# Side-chain changes in a helical minibinder against Hamiltosporidium frataxin

The site on Hamiltosporidium frataxin poses a problem of mixed chemistry. Its β-strands and neighboring turns expose a tryptophan and several prolines among serines, amides and charged groups. A binder must cover the nonpolar patches without stranding the polar groups that it shields from water. Nothing was measured in the laboratory: all structures and the effects of all changes were computed.

Target sequence: MIPNTLPHTLYTQLANKTLSNIYDYLDNQNIDSTLDYTNSVITYKVAGIGDYVFNKQPPLQQLWVSSPLSGPSHFECKDKQFIENKSKEEITGFIKKEIESIINKRNKR

Starting binder sequence: SVEESKAAIRRILAGTEPENYSELQIGKAAVEAMRVWRDEPDPERRERYKRALHAVMAALARGDRPEAGRLLAELAREIEQ

The 81-residue binder faced the site with its second and third helices. Each design was made from, and compared with, the best one so far, called the parent sequence. All changes were in the binder.

## 1. Glu23Asp, Ile26Gln, Leu53Tyr

With Glu23Asp, Ile26Gln and Leu53Tyr, predicted affinity fell sharply. In the parent sequence, Glu23 and Ile26 in helix 2 met the target's Pro59 and, faintly, Trp64, while Leu53 in helix 3 rested on its Pro72. The variant could not be placed reliably. Tyrosine may have been too bulky beside Pro72, although any of the changes could have been responsible.

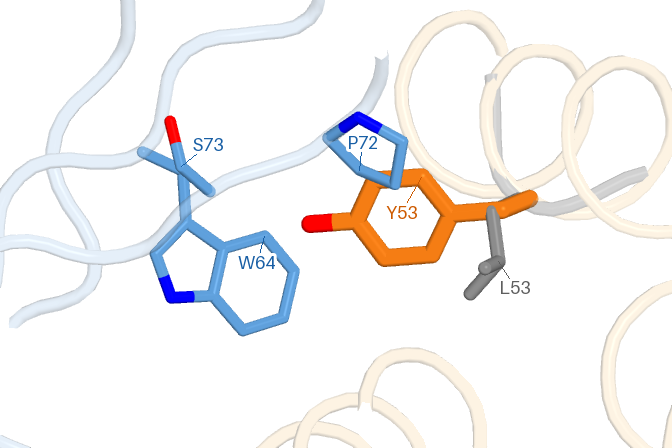
Leu53Tyr, laid onto the parent's pose near target Trp64, Pro72 and Ser73, with the old side chain gray, the new one orange and target residues blue. Each close-up shows one of several predicted models, with close polar atoms joined by dashes; the text counts only contacts that most of the models share.

## 2. Trp37Phe, Asp39Glu

Trp37Phe and Asp39Glu, both in helix 2, were predicted to strengthen binding and were carried forward. Tryptophan had covered the target's Ser70, Gly71 and Pro72; phenylalanine kept Gly71 and Pro72, whose flat, exposed surfaces suit an aromatic ring. Neither acid at position 39 made a steady contact. The binder's Val31 gained target Trp64 while its Leu24 lost target Leu60, so a small shift in seating may have contributed.

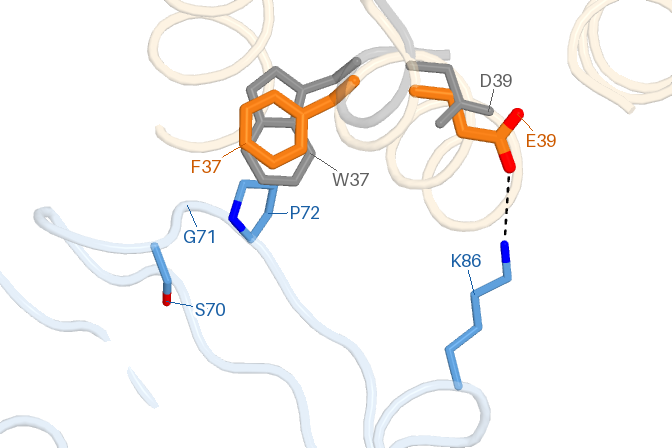
Trp37Phe and Asp39Glu with target Ser70, Gly71, Pro72 and Lys86.

## 3. Val31Tyr, Leu53Lys

The design combining Val31Tyr and Leu53Lys was predicted to bind far worse. Val31 in helix 2 had fitted against the target's Trp64 and His74, and Leu53 against its Pro72. No dependable complex emerged. Crowding by the large phenol, or a charge brought against proline, could have explained the loss.

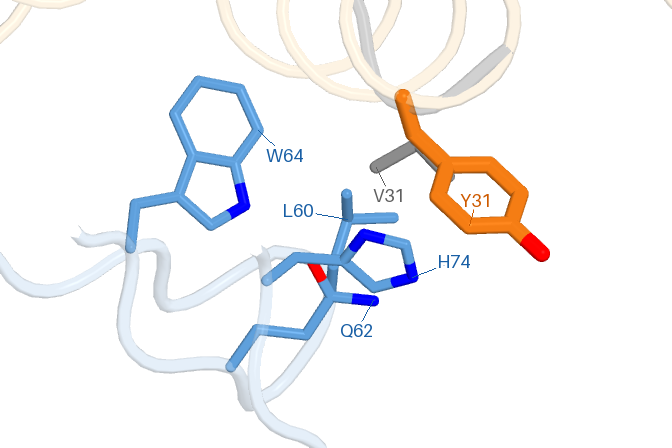
Val31Tyr, laid onto the parent's pose near target Leu60, Gln62, Trp64 and His74.

## 4. Leu24Phe, Val31Leu, Phe37Val

Leu24Phe, Val31Leu and Phe37Val were together predicted to be highly damaging. Phe24 still lay on the target's Pro59, but Leu31 kept His74 without Trp64, and Val37 kept Pro72 without Gly71. The binder's Leu60 also lost its hold on Trp64. Every replacement was hydrophobic, which suggested that shape mattered as well as nonpolar character.

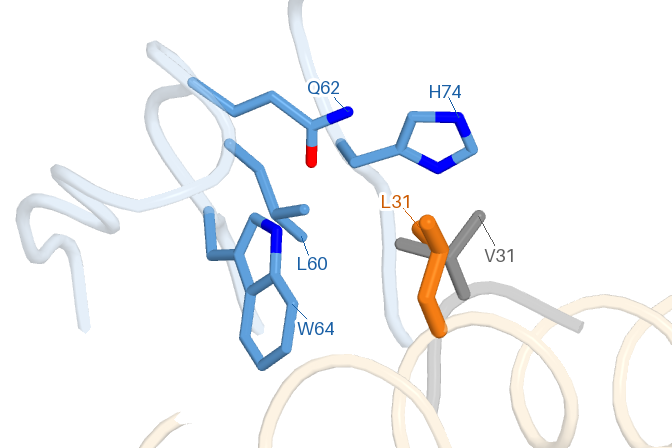
Val31Leu with target Leu60, Gln62, Trp64 and His74.

## 5. Leu24Phe, Met34Gln, Leu53Val

Carrying Leu24Phe, Met34Gln and Leu53Val, the binder was much less likely to bind, by the model. Met34 in helix 2 had spanned the target's Trp64, Pro72, Ser73 and His74, with Leu53 sharing Pro72 and Leu24 meeting Pro59. The variant's position was uncertain. A polar amide at 34 and a shorter chain at 53 may both have undermined the nonpolar center of the interface.

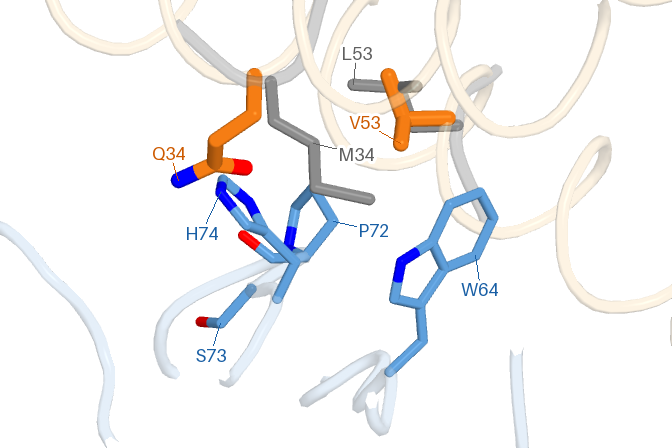
Met34Gln and Leu53Val, laid onto the parent's pose near target Trp64, Pro72, Ser73 and His74.

## 6. Phe37Gln, Arg38Pro

Phe37Gln with Arg38Pro lowered predicted affinity steeply. Glutamine only brushed the target's Gly71 and Pro72, where the ring had packed, and the binder's Met57 lost Pro72. Proline removed the like-charge pairing of Arg38 with target Lys86, but it lacks a backbone NH and may have distorted helix 2. New packing on target Leu60 and Val53 evidently did not compensate.

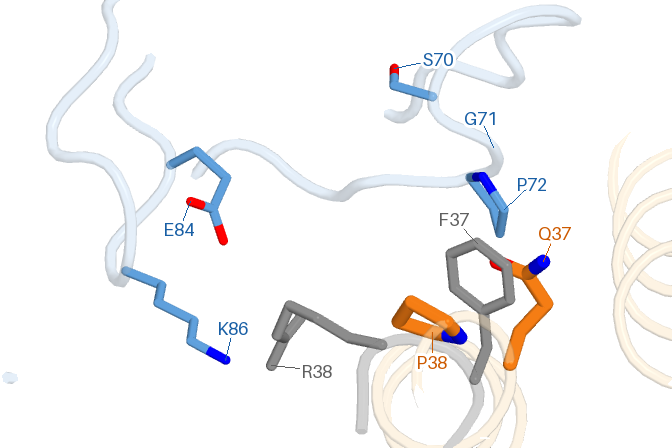
Phe37Gln and Arg38Pro with target Ser70, Gly71, Pro72, Glu84 and Lys86.

## 7. Met34Arg, Lys50Arg

Met34Arg and Lys50Arg were predicted to weaken binding severely. Lys50 in helix 3 had hydrogen-bonded to the backbone of the target's Pro68 and lain along Gly71. The variant had no trustworthy binding geometry. Met34Arg was the likelier cause, since it put a charge where methionine had nestled between target Trp64 and Pro72, but it was not tested alone.

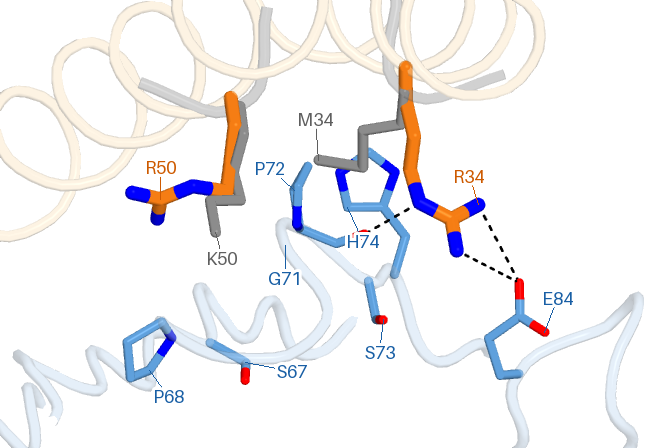
Met34Arg and Lys50Arg with target Ser67, Pro68, Gly71, Pro72, Ser73, His74 and Glu84.

## 8. Lys28Leu, Ala58Val

Predicted affinity rose with Lys28Leu and Ala58Val, and this design became the parent sequence. In helix 2, Lys28 had only grazed the target's Leu60, whereas leucine packed against it. In helix 3, Val58 lightly reached target Val53, where alanine had made no steady contact. Added nonpolar surface at these edges plausibly outweighed the loss of packing between the binder's Met57 and target Pro72.

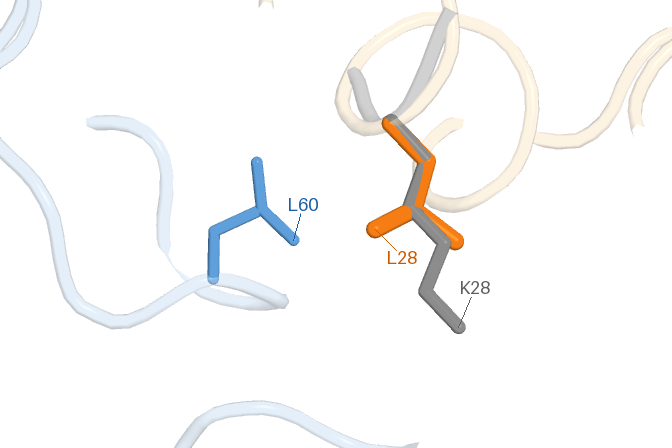
Lys28Leu with target Leu60.

## 9. Leu28Ile, Arg38Gln

Leu28Ile and Arg38Gln were predicted to be tolerated, without a gain, and were not kept. Isoleucine met the target's Leu60 more loosely than leucine had. Gln38 skimmed target Pro72 and removed the positive charge near Lys86, which now formed a salt bridge with the binder's Glu39. Better electrostatics may have offset poorer packing, or both effects may have been small.

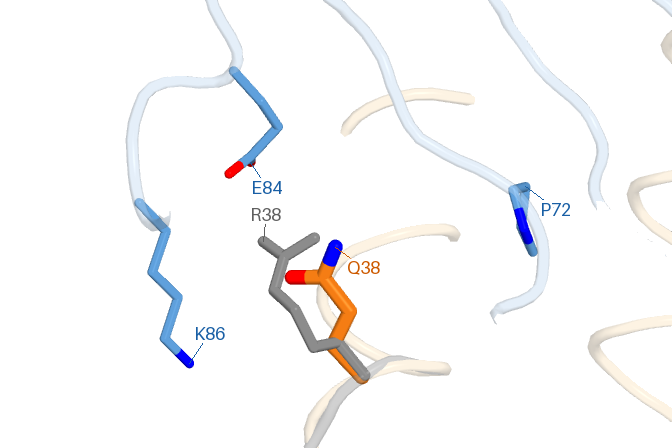
Arg38Gln with target Pro72, Glu84 and Lys86.

## 10. Met57Ser, Val58Asn, Ala61Ser

Met57Ser, Val58Asn and Ala61Ser, all in helix 3, were predicted to be very damaging. Met57 had lain across the target's Trp64, Val65 and Ser66; serine retained only Trp64 of these. Ser61 gave up alanine's packing on target Val41, and Asn58 remained marginal to Val53. Both serines hydrogen-bonded to target Asn55, but such bonds compete with water and apparently could not replace the lost packing.

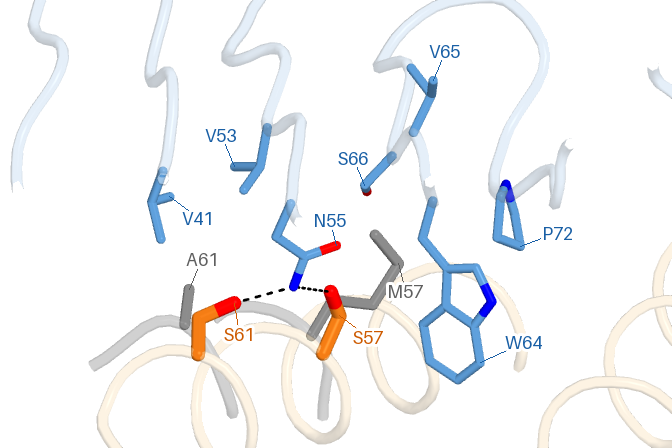
Met57Ser and Ala61Ser with target Val41, Val53, Asn55, Trp64, Val65, Ser66 and Pro72.

## 11. Ile26Ala, Met34Leu

The model made the design with Ile26Ala and Met34Leu far less likely to bind. Alanine lost isoleucine's faint contact with the target's Trp64. Leu34 retained target Pro72, Ser73 and His74 but also missed Trp64, suggesting that methionine's longer, unbranched chain was needed to reach it. The decline came despite new packing of the binder's Met57 on Pro72 and Ala61 on Asn55.

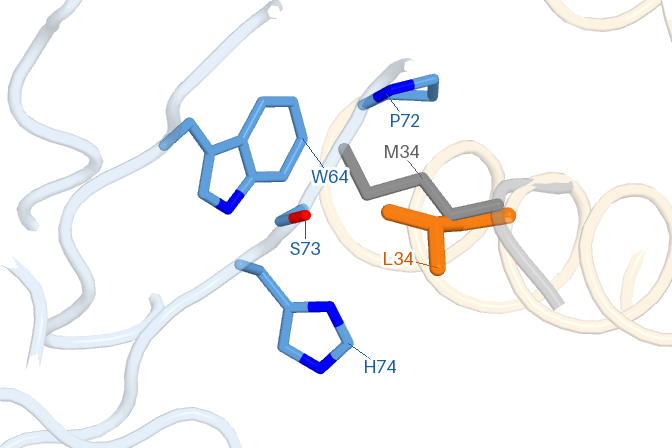
Met34Leu with target Trp64, Pro72, Ser73 and His74.

## 12. Ile26Glu, Leu60Phe

Predicted affinity held steady with Ile26Glu and Leu60Phe, so the parent sequence stood. Phe60 in helix 3 packed on the target's Trp64 as leucine had, and the binder's Arg38 left target Lys86 to hydrogen-bond with the Ser70 backbone. Glu26 made no steady contact. That Ile26 could be spared here pointed to Met34Leu as the main liability in design 11.

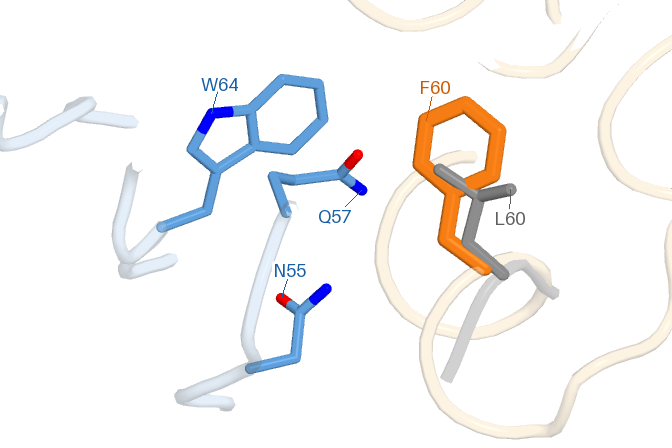
Leu60Phe with target Asn55, Gln57 and Trp64.

## 13. Ala30Leu, Phe37Tyr, Met57His

Ala30Leu, Phe37Tyr and Met57His gave a design predicted to bind much worse. Leu30 in helix 2 still contacted the target's Trp64, and Tyr37 kept Gly71 and Pro72 while adding a hydrogen bond to the Ser70 backbone. His57 kept target Trp64 and Ser66 but lost Val65. These modest differences did not explain so large a fall, though leucine's bulk or histidine's polarity may have been unwelcome beside Trp64.

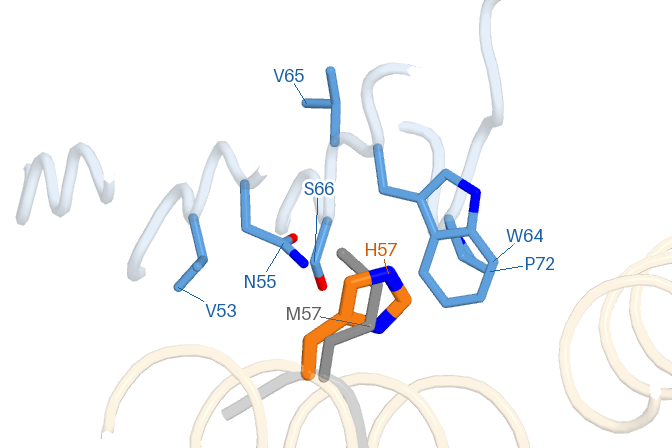
Met57His with target Val53, Asn55, Trp64, Val65, Ser66 and Pro72.

## 14. Ala30Gly, Arg46Lys, Glu67Ala

Ala30Gly, Arg46Lys and Glu67Ala were jointly predicted to be advantageous and entered the parent sequence. Glycine only lightly touched the target's Trp64, on which alanine had packed. Positions 46 in helix 3 and 67 in helix 4 had no steady target contact before or after. The contacts left the gain unexplained; extra room for the tryptophan ring was one possibility.

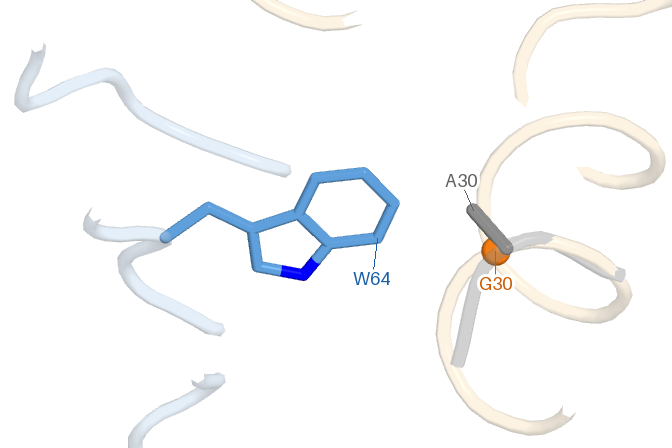
Ala30Gly with target Trp64.

## 15. Glu23Arg, Leu60Tyr

Glu23Arg and Leu60Tyr left predicted affinity essentially unchanged and were set aside. Arginine traded packing on the target's Pro59 for glancing contacts with Gln57, Pro58 and Pro59. The binder's Leu60 by then only skirted target Asn55, Gln57 and Trp64, whereas tyrosine packed on Gln57 and hydrogen-bonded to it. This polar rim appeared to accept such bonds without rewarding them much.

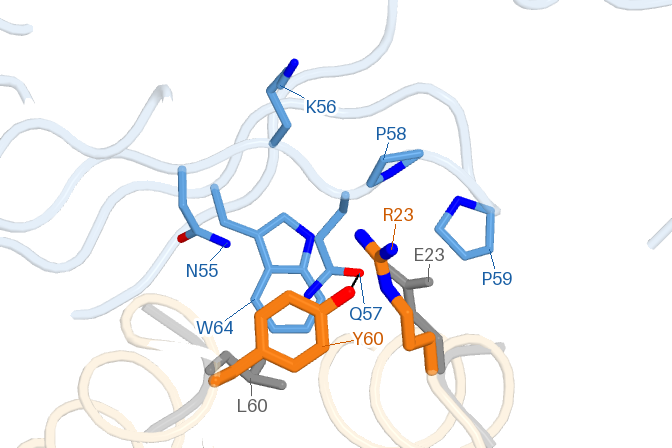
Leu60Tyr and Glu23Arg with target Asn55, Lys56, Gln57, Pro58, Pro59 and Trp64.

## 16. Phe37Trp, Glu47Arg, Lys50Ser

With Phe37Trp, Glu47Arg and Lys50Ser, the binder was predicted to bind about as well as the parent sequence, which was retained. Tryptophan again covered the target's Ser70 as well as Gly71 and Pro72. Ser50 lost lysine's backbone hydrogen bond to target Pro68 and its packing on Gly71, merely brushing Pro72. Position 47 in helix 3 made no steady contact either way. Lys50 thus seemed dispensable, at least alongside the larger ring.

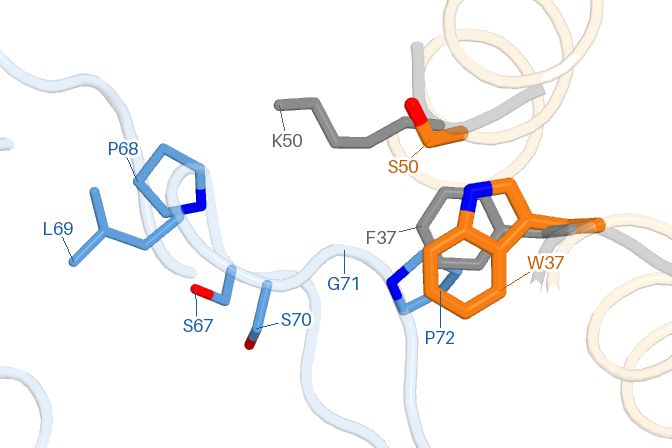
Phe37Trp and Lys50Ser with target Ser67, Pro68, Leu69, Ser70, Gly71 and Pro72.

## 17. Glu23Arg, Leu24Ala

Glu23Arg with Leu24Ala was predicted to be neutral and was not adopted. Arg23 preserved packing on the target's Pro59 and added hydrogen bonds to Gln57 and the Lys56 backbone. Ala24 exchanged leucine's packing on Pro59 for slight contacts with target Ile2, Pro59 and Leu60. The changes may have cancelled, or this end of helix 2 may have contributed little.

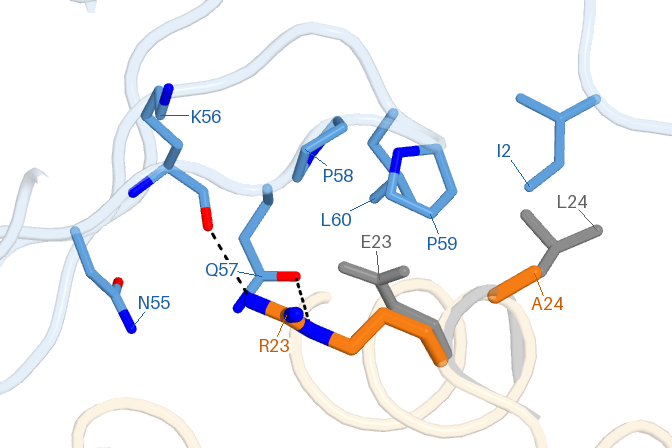
Glu23Arg and Leu24Ala with target Ile2, Asn55, Lys56, Gln57, Pro58, Pro59 and Leu60.

## 18. Leu28Lys, Val31Ala, His54Asn

Leu28Lys, Val31Ala and His54Asn were predicted to weaken binding greatly and were discarded. Lys28 still packed on the target's Leu60, but Ala31 scarcely reached Trp64 and His74. In helix 3, Asn54 kept histidine's hydrogen bond to target Ser66 while losing its packing on Asp51. Poorer filling at both places was a plausible cause, although the individual effects were not separated.

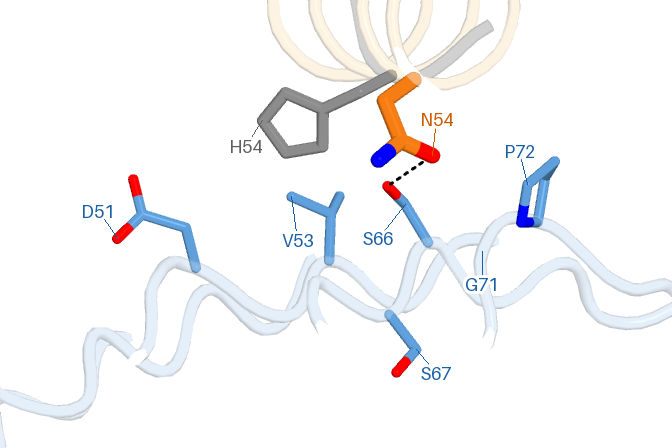
His54Asn with target Asp51, Val53, Ser66, Ser67, Gly71 and Pro72.

## What the predictions favored

Design 14 was the best overall, with a confidently modelled interface and far higher predicted affinity than the starting binder. It carried Lys28Leu, Ala30Gly, Trp37Phe, Asp39Glu, Arg46Lys, Ala58Val and Glu67Ala.

Final binder sequence: SVEESKAAIRRILAGTEPENYSELQIGLAGVEAMRVFREEPDPERKERYKRALHAVMVALARGDRPAAGRLLAELAREIEQ

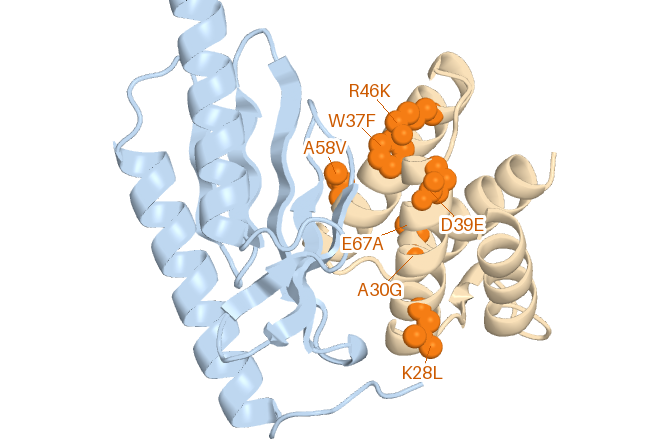
The final complex, with the target pale blue, the binder pale orange and side chains that differ from the start as orange spheres.

The predictions favored closely fitted nonpolar side chains over the target's Trp64 and Pro72. In the binder, this meant methionines at 34 and 57 to reach across the strands, a compact valine at 31 and leucine at 53. Every design that altered one of these fared far worse, though always with other changes present. Also favored were phenylalanine or tryptophan at 37 over target Gly71 and Pro72, a very small residue at 30, and leucine or isoleucine at 28 against target Leu60. The best design retained His54, hydrogen-bonded to target Ser66, and Ala61 against target Val41.

Binder positions 23, 24, 26, 38, 50 and 60 accepted some substitutions, but added hydrogen bonds or a salt bridge at the margins brought no clear predicted gain. The predictions argued against polar or charged groups in the nonpolar center, resizing its side chains, proline within helix 2, and trading packing for hydrogen bonds.